Editing a minibinder against an S9 peptidase domain

The target was a protein from the Patescibacteria group that contains a peptidase S9 prolyl oligopeptidase catalytic domain.

Target sequence: MYALRTRFKNGIVAEFLPPKKKSDKVIILCSGMPSVPAKTDLMEFFAKKNYWVFYPRYRGTWESGGRFLKVSPHKDILEIISQLPRGFKDLWSGKTYKIQPSKIYLLGSSFGGAAALLTSVNNRVTKVVAVSPVVDWRVKSKSEPVDWLCKFVKQAFGGAFRFSMADWNKLKNGKFYNPVSVVKKVNGKKIFIIHAKDDWVVNYKPVKKFTRETNSQLLLLKRGGHLSLSLLQKPQFYKKFKNFIDSK

The 72-residue starting binder: SFFDLEKLKEAIKSEEQLKELFKEFAKEAGKNEKRAEKQAEHIWELFSDKDGKLTLGLDDFIDAVIQVVFFG

Predicted complex (target, then binder):
Amino acid sequence: MYALRTRFKNGIVAEFLPPKKKSDKVIILCSGMPSVPAKTDLMEFFAKKNYWVFYPRYRGTWESGGRFLKVSPHKDILEIISQLPRGFKDLWSGKTYKIQPSKIYLLGSSFGGAAALLTSVNNRVTKVVAVSPVVDWRVKSKSEPVDWLCKFVKQAFGGAFRFSMADWNKLKNGKFYNPVSVVKKVNGKKIFIIHAKDDWVVNYKPVKKFTRETNSQLLLLKRGGHLSLSLLQKPQFYKKFKNFIDSK
Amino acid sequence: SFFDLEKLKEAIKSEEQLKELFKEFAKEAGKNEKRAEKQAEHIWELFSDKDGKLTLGLDDFIDAVIQVVFFG
């Protein structure tokens, strides 16, 4: 089954699936980077659990218009949230949908973990589950400096990511698209993070500090490497996800 | 490209085959083969079934290969 596709304001393209049974609960998948533009299995998994599922492309990436990192990527998630009750259209059929969400959940990994965590400050976000999230772009890592990631994106994806070096270098300033910059605004009761101690792409230590300072829930695994959102499809991790989502 | 990765995913029937594939991707990219092998171990542990089939979806398999080739 192919996901439906819509375009929100500011040229933000997103794939979406309606829930299998009628529902007003929404999941937005905040993609990591670099990532392929489709997450069909993950989207279907949650649609079968009766969620509306959205998988957006950040501005300036893939089919989305604009320029990547000109605006903080979490603002694209905020734009989608604001447009759900105002209506959006399936680009293939022209059918219009509107959602009055009772719950909005953000699921983010790696690069997209920062989007989910920053967006959690907004009171319309019910809860966030982040897997291997970046929380501090300035923390040095053996394999992941901001400059290395920039070279990788340009080399591997070329025109799929459209950005200036000036905009990219904003990741180094500590306040642009950086979850640690909003620690005092974060409600940790909304946040569950899963991370592995042996993650060689995103170091777990800044995440451990972030969860302590925000009083967020942390599941810190001994091993697993750089985990992805697909982890949540595993029964034991889905159970932990569901227990968190249902908690008060 | 993506079609080739689909064929490779479908051909994997054991942890050792996944390890060798990830090591070869790392070798071709000039990346750390031992790290690639360890990543394959993690993926097999989490995403294989009792019949020796890799249960990870194609999209996530492609992302895992990208991580090996570019982050390794």

The site on the target combined loops and helices. It included the stretch from M33 to D41, a hydrophobic group of W148, L149, F152 and F157, a loop bearing D198, W200 and V201, and much of the segment from R223 to F237. All structures and outcomes here were computed rather than measured, and real binding may differ. Each design was made from the best one so far, called the parent.

The first design carried Q39F in binder helix 3 and D60Q in helix 4. The starting binder could not be placed reliably on the target, so neither old residue had known contacts. With these edits, binding would probably be compromised. Adding a ring and removing a charge left the placement uncertain, and both edits were dropped.

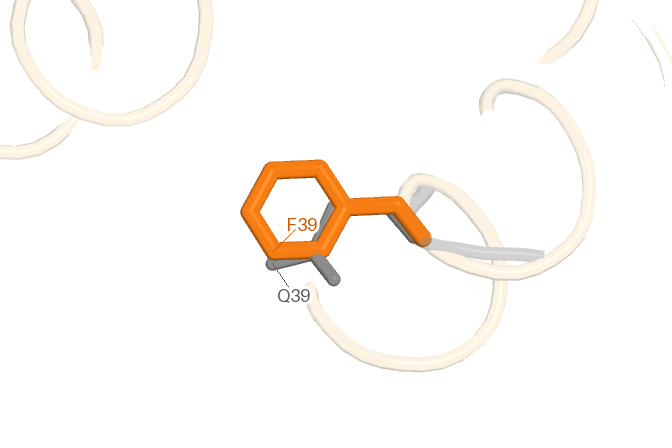
Q39F, with the old binder laid onto the new pose, shows the old side chain in gray and the new in orange, with no target residue (blue in close-ups) near enough to draw. Only one of the repeated predictions is pictured each time, with dashes for its possible hydrogen bonds; the text counts only contacts that most of the models share.

Next came H42T, replacing a helix 3 histidine whose partners were unknown. What followed was a predicted impairment of binding. The smaller, branched threonine gave no trustworthy complex from which to read a cause, and it was discarded.

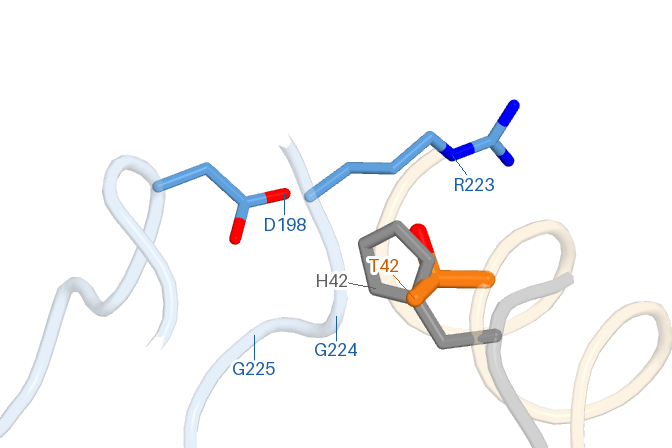
H42T beside target D198, R223, G224 and G225.

I66K put a charge in place of a helix 4 isoleucine, also without assigned contacts. The predicted outcome was a loss of affinity. Placement remained unresolved, so a need for hydrophobic surface here was only a guess. Isoleucine stayed.

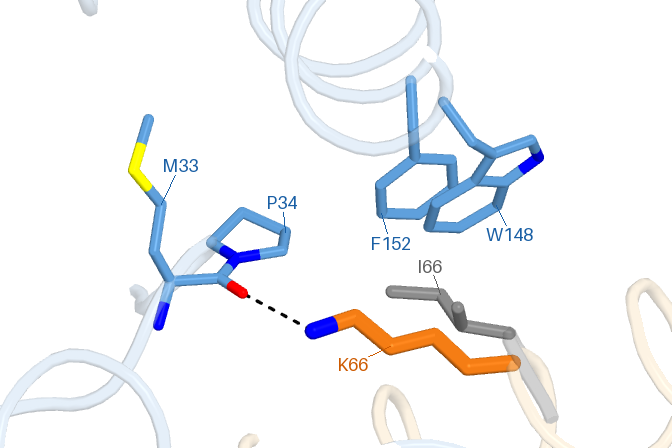
I66K, with the old binder laid onto the new pose, near target M33, P34, W148 and F152.

F2W in helix 1 and F47L in a loop replaced two binder phenylalanines of unknown role. Compared with the parent, this binder showed lower predicted affinity. Without a dependable pose, neither edit could be singled out, and neither was kept.

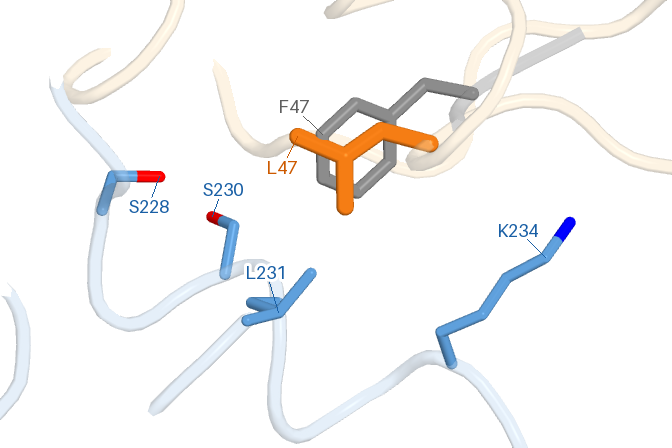
F47L beside target S228, S230, L231 and K234.

H42N and D60H exchanged a histidine for an amide and an acid for a histidine, again with no earlier contacts to consult. Following these edits, the binder was expected to bind more weakly. Its position was too uncertain to suggest why, and the parent stood.

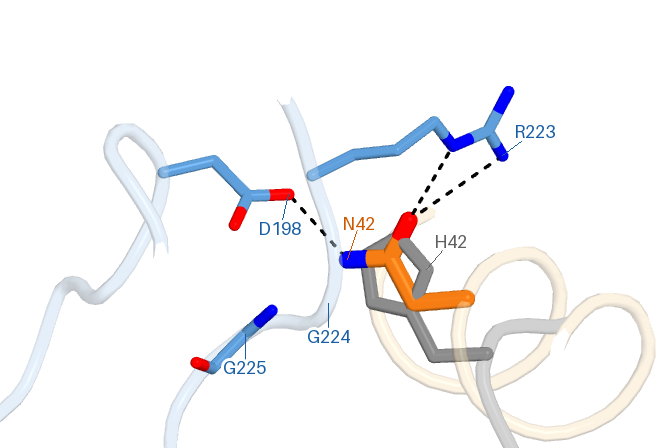
H42N beside target D198, R223, G224 and G225.

L46W enlarged a helix 3 leucine with no established partners. It yielded a binder predicted to be about equivalent to the parent. The tryptophan could be placed, resting against target L231 and F237 with a backbone hydrogen bond to K234. These contacts brought no clear advantage, and the edit was left behind.

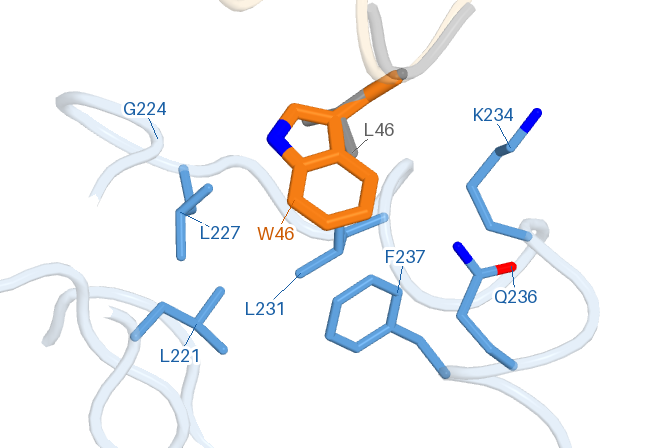
L46W among target L227, L231, K234 and F237.

Q67V replaced a helix 4 glutamine whose contacts were likewise undefined. With this edit, binding would probably be greatly improved. The valine sat against target W200 and H226. A compact nonpolar side chain plausibly suited those rings better than a flexible amide, which is costly to remove from water. This design became the parent.

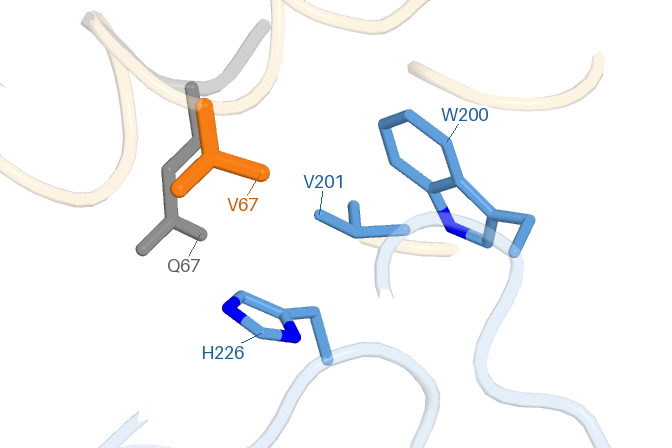
Q67V beside target W200, V201 and H226.

The binder was then changed by D59S in helix 4. The aspartate had lain against target A38 and K39 and hydrogen-bonded to both the backbone and side chain of T40. Binding was predicted to suffer. Serine still touched target K39 and bonded to the A38 backbone, but lost the T40 bonds, probably because it could not match the reach of a carboxylate. Binder Q39 also lost its hydrogen bond to target W200. Aspartate was retained.

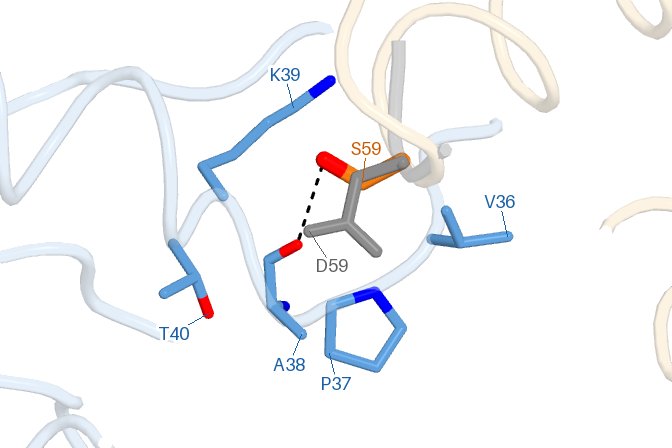
D59S beside target A38, K39 and T40.

F47H and G72M altered two binder loop positions. F47 had rested on target S230 and K234, while G72 only grazed W200. The predicted outcome was a gain of affinity. Histidine stayed against target S230, and methionine brushed W200 and V201. Elsewhere, binder G57 gained a backbone hydrogen bond to target D41, though other hydrogen bonds disappeared. These mixed changes did not clearly explain the gain. Both edits were carried forward.

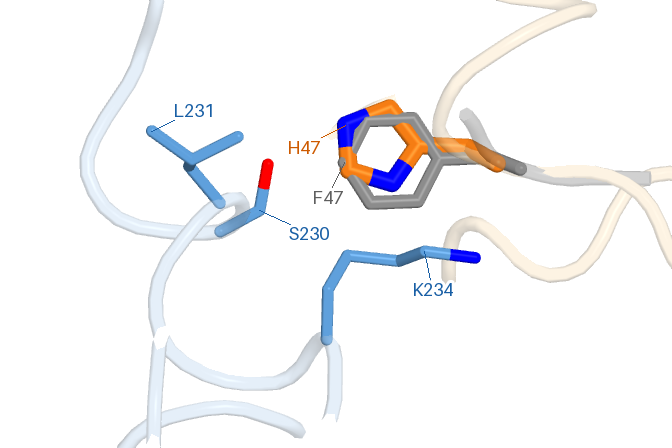
F47H beside target S230, L231 and K234.

H42Y was paired with F70A in helix 4. Binder H42 had hydrogen-bonded to target D198 and lain along R223, G224 and G225, while binder F70 touched target F152 and A156. Compared with the parent, the design showed higher predicted affinity. Tyrosine kept the histidine's contacts and added packing against target D198 and W200. Alanine still met target F152 and made a backbone hydrogen bond to W148. Binder K38 and M72 also settled against target W200, and binder V69 against target F152. The larger ring may have filled space while the smaller residue let helix 4 sit closer. Both edits entered the parent.

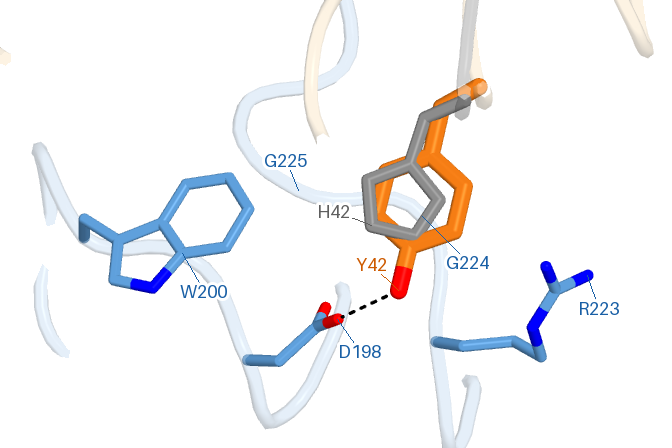
H42Y among target D198, W200, R223, G224 and G225.

L56I and D60R came next. Binder loop residue L56 had only skimmed target D41 and S230, while D60 formed a salt bridge with target K39 despite lying near the like-charged D41. Following these edits, the binder was expected to bind far more weakly. Isoleucine made no lasting contact, and arginine hydrogen-bonded to target S228 and S230 instead of pairing with K39. Hydrogen bonds to target H226 and W148 vanished elsewhere. Charge reversal was a plausible cause, though it was not tested alone. The pair was rejected.

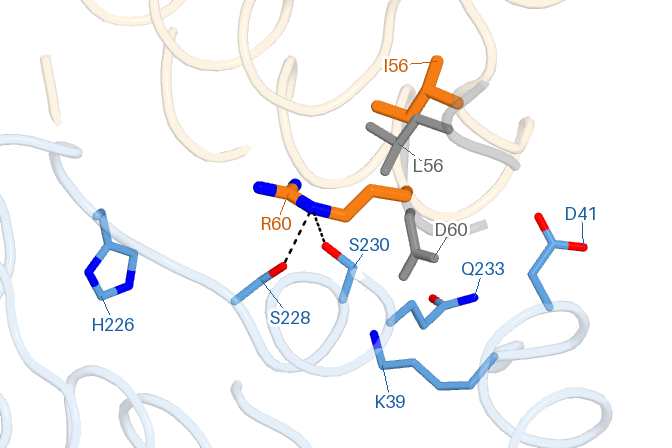
D60R and L56I near target K39, D41, S228 and S230.

D60E lengthened that same salt-bridging acid, and I66S replaced an isoleucine nestled against target P34 and F157. Together they yielded a looser binder in the prediction. Glutamate lost the bridge but stayed near target D41, and serine made only glancing contact with target P34, F152 and F157. Either the lost charge pairing or the lost hydrophobic cover could have been responsible. Neither edit was kept.

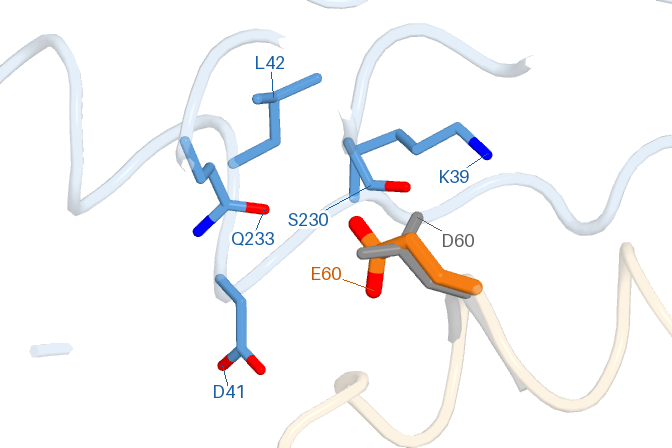
D60E near target K39, D41 and S230.

E45R reversed the charge of a helix 3 glutamate that formed a salt bridge with target R223. With this edit, binding would probably be about the same. Arginine found no stable partner, and binder E41 lost its own bridge to R223. Those bridges apparently contributed little, as is common where water competes for the charges. The parent stood.

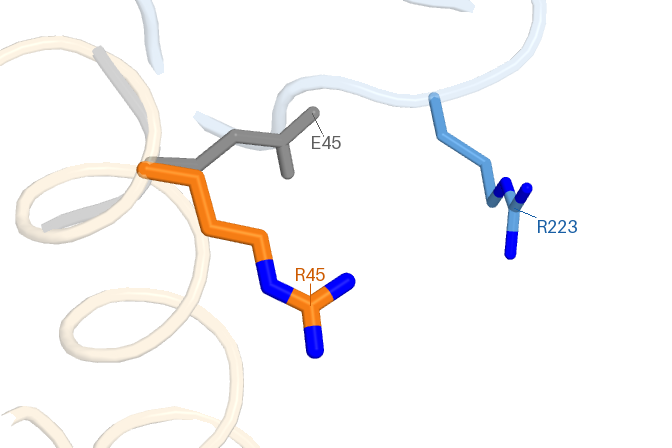
E45R beside target R223.

The binder was next changed by F2Y, at a position with no persistent target contact. No net effect on binding was predicted. Tyrosine just reached target V36, presumably too lightly to matter, and was not adopted.

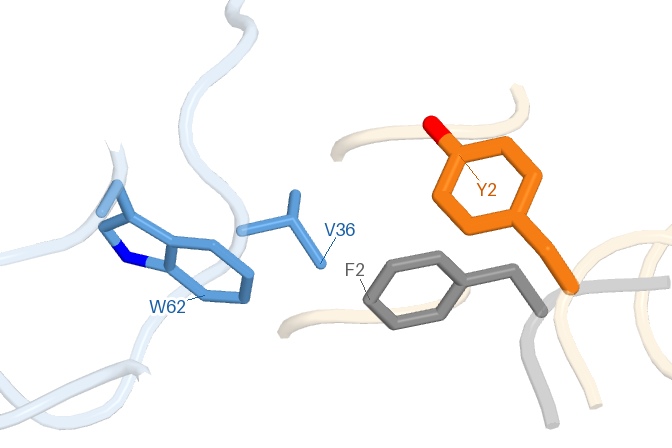
F2Y near target V36 and W62.

D60E was then combined with D63F. Both helix 4 aspartates had formed salt bridges with target K39, and D63 also touched target S35 and hydrogen-bonded to the V36 backbone. The predicted outcome was a large loss of affinity. The binder shifted, with phenylalanine against target P34, V201 and H226. Glutamate kept the K39 bridge and bonded to target L229 and S230, but binder K31 and K38 left target W148 and W200, respectively. Replacing a polar anchor with a bulky ring may have driven the shift, and the new contacts evidently did not compensate. Both edits were dropped.

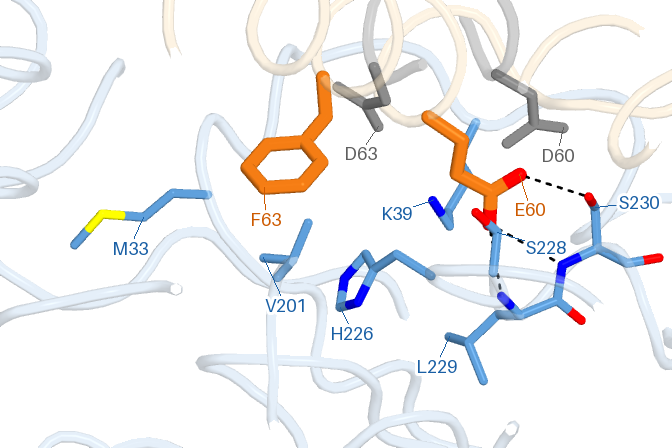
D60E and D63F among target K39, V201, H226, L229 and S230.

F2M accompanied Y42H. Binder F2 had no regular partner, whereas Y42 bonded to target D198 and lay against W200 and R223 through G225. Compared with the parent, predicted affinity was essentially unchanged. Methionine stayed out of steady contact, and histidine kept the D198 bond while losing target W200. This suggested that either ring served, and that F70A may have mattered more in the earlier pair, although F2M clouded the comparison. The parent was retained.

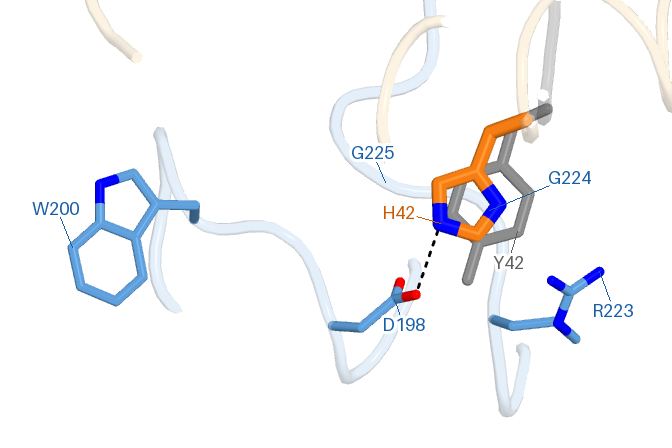
Y42H among target D198, W200, R223, G224 and G225.

Y42V and D63E changed the tyrosine bonded to target D198 and the aspartate that engaged target S35, V36 and K39. Following these edits, the binder was expected to bind more weakly. Valine touched only target G224, and glutamate kept only the K39 bridge. Valine could not supply the ring's hydrogen bond, and the longer acid probably fitted its loop less well, but their shares of the loss were unknown. Neither was kept.

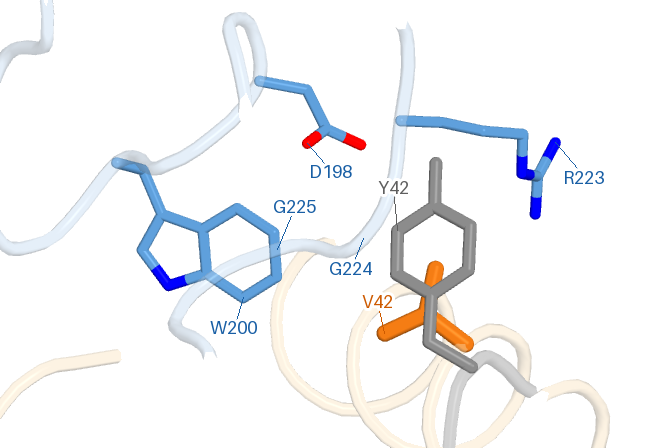
Y42V among target D198, W200, R223, G224 and G225.

The best design overall carried H42Y, F47H, Q67V, F70A and G72M. It had a confidently modelled interface and was predicted to bind far better than the start.

Final sequence: SFFDLEKLKEAIKSEEQLKELFKEFAKEAGKNEKRAEKQAEYIWELHSDKDGKLTLGLDDFIDAVIVVVAFM

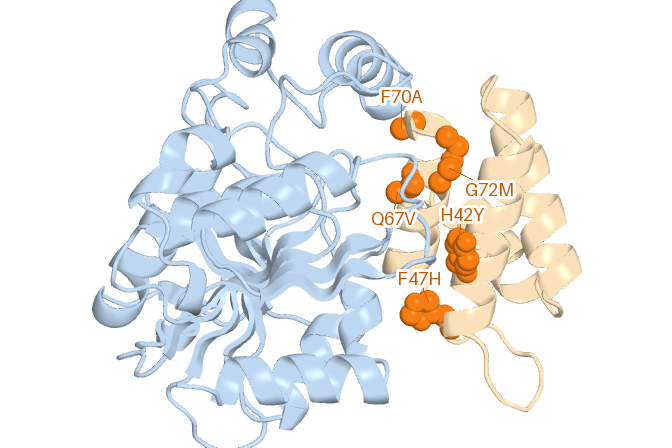
The final complex, with the target in pale blue, the binder in pale orange and side chains that differ from the start as orange spheres.

The predictions favored an interface carried by binder helices 3 and 4. The clearest preference was for a compact nonpolar residue at binder position 67, against target W200 and H226. Nearby, hydrophobic binder residues I66 and F71 covered target P34 and its surroundings. Alanine at 70, histidine at 47 and methionine at 72 were favored, though only as members of pairs. Position 42 fared best with tyrosine or histidine, rings able to hydrogen-bond to target D198.

The predictions also favored aspartates at binder positions 59, 60 and 63, facing the target stretch around K39 and T40. Designs that removed, lengthened or reversed these acids, made position 66 polar, or took the ring from position 42 all fared worse, often with a second edit present. Binder positions 2, 45 and 46 appeared more tolerant, and extra contacts alone did not ensure better predicted binding.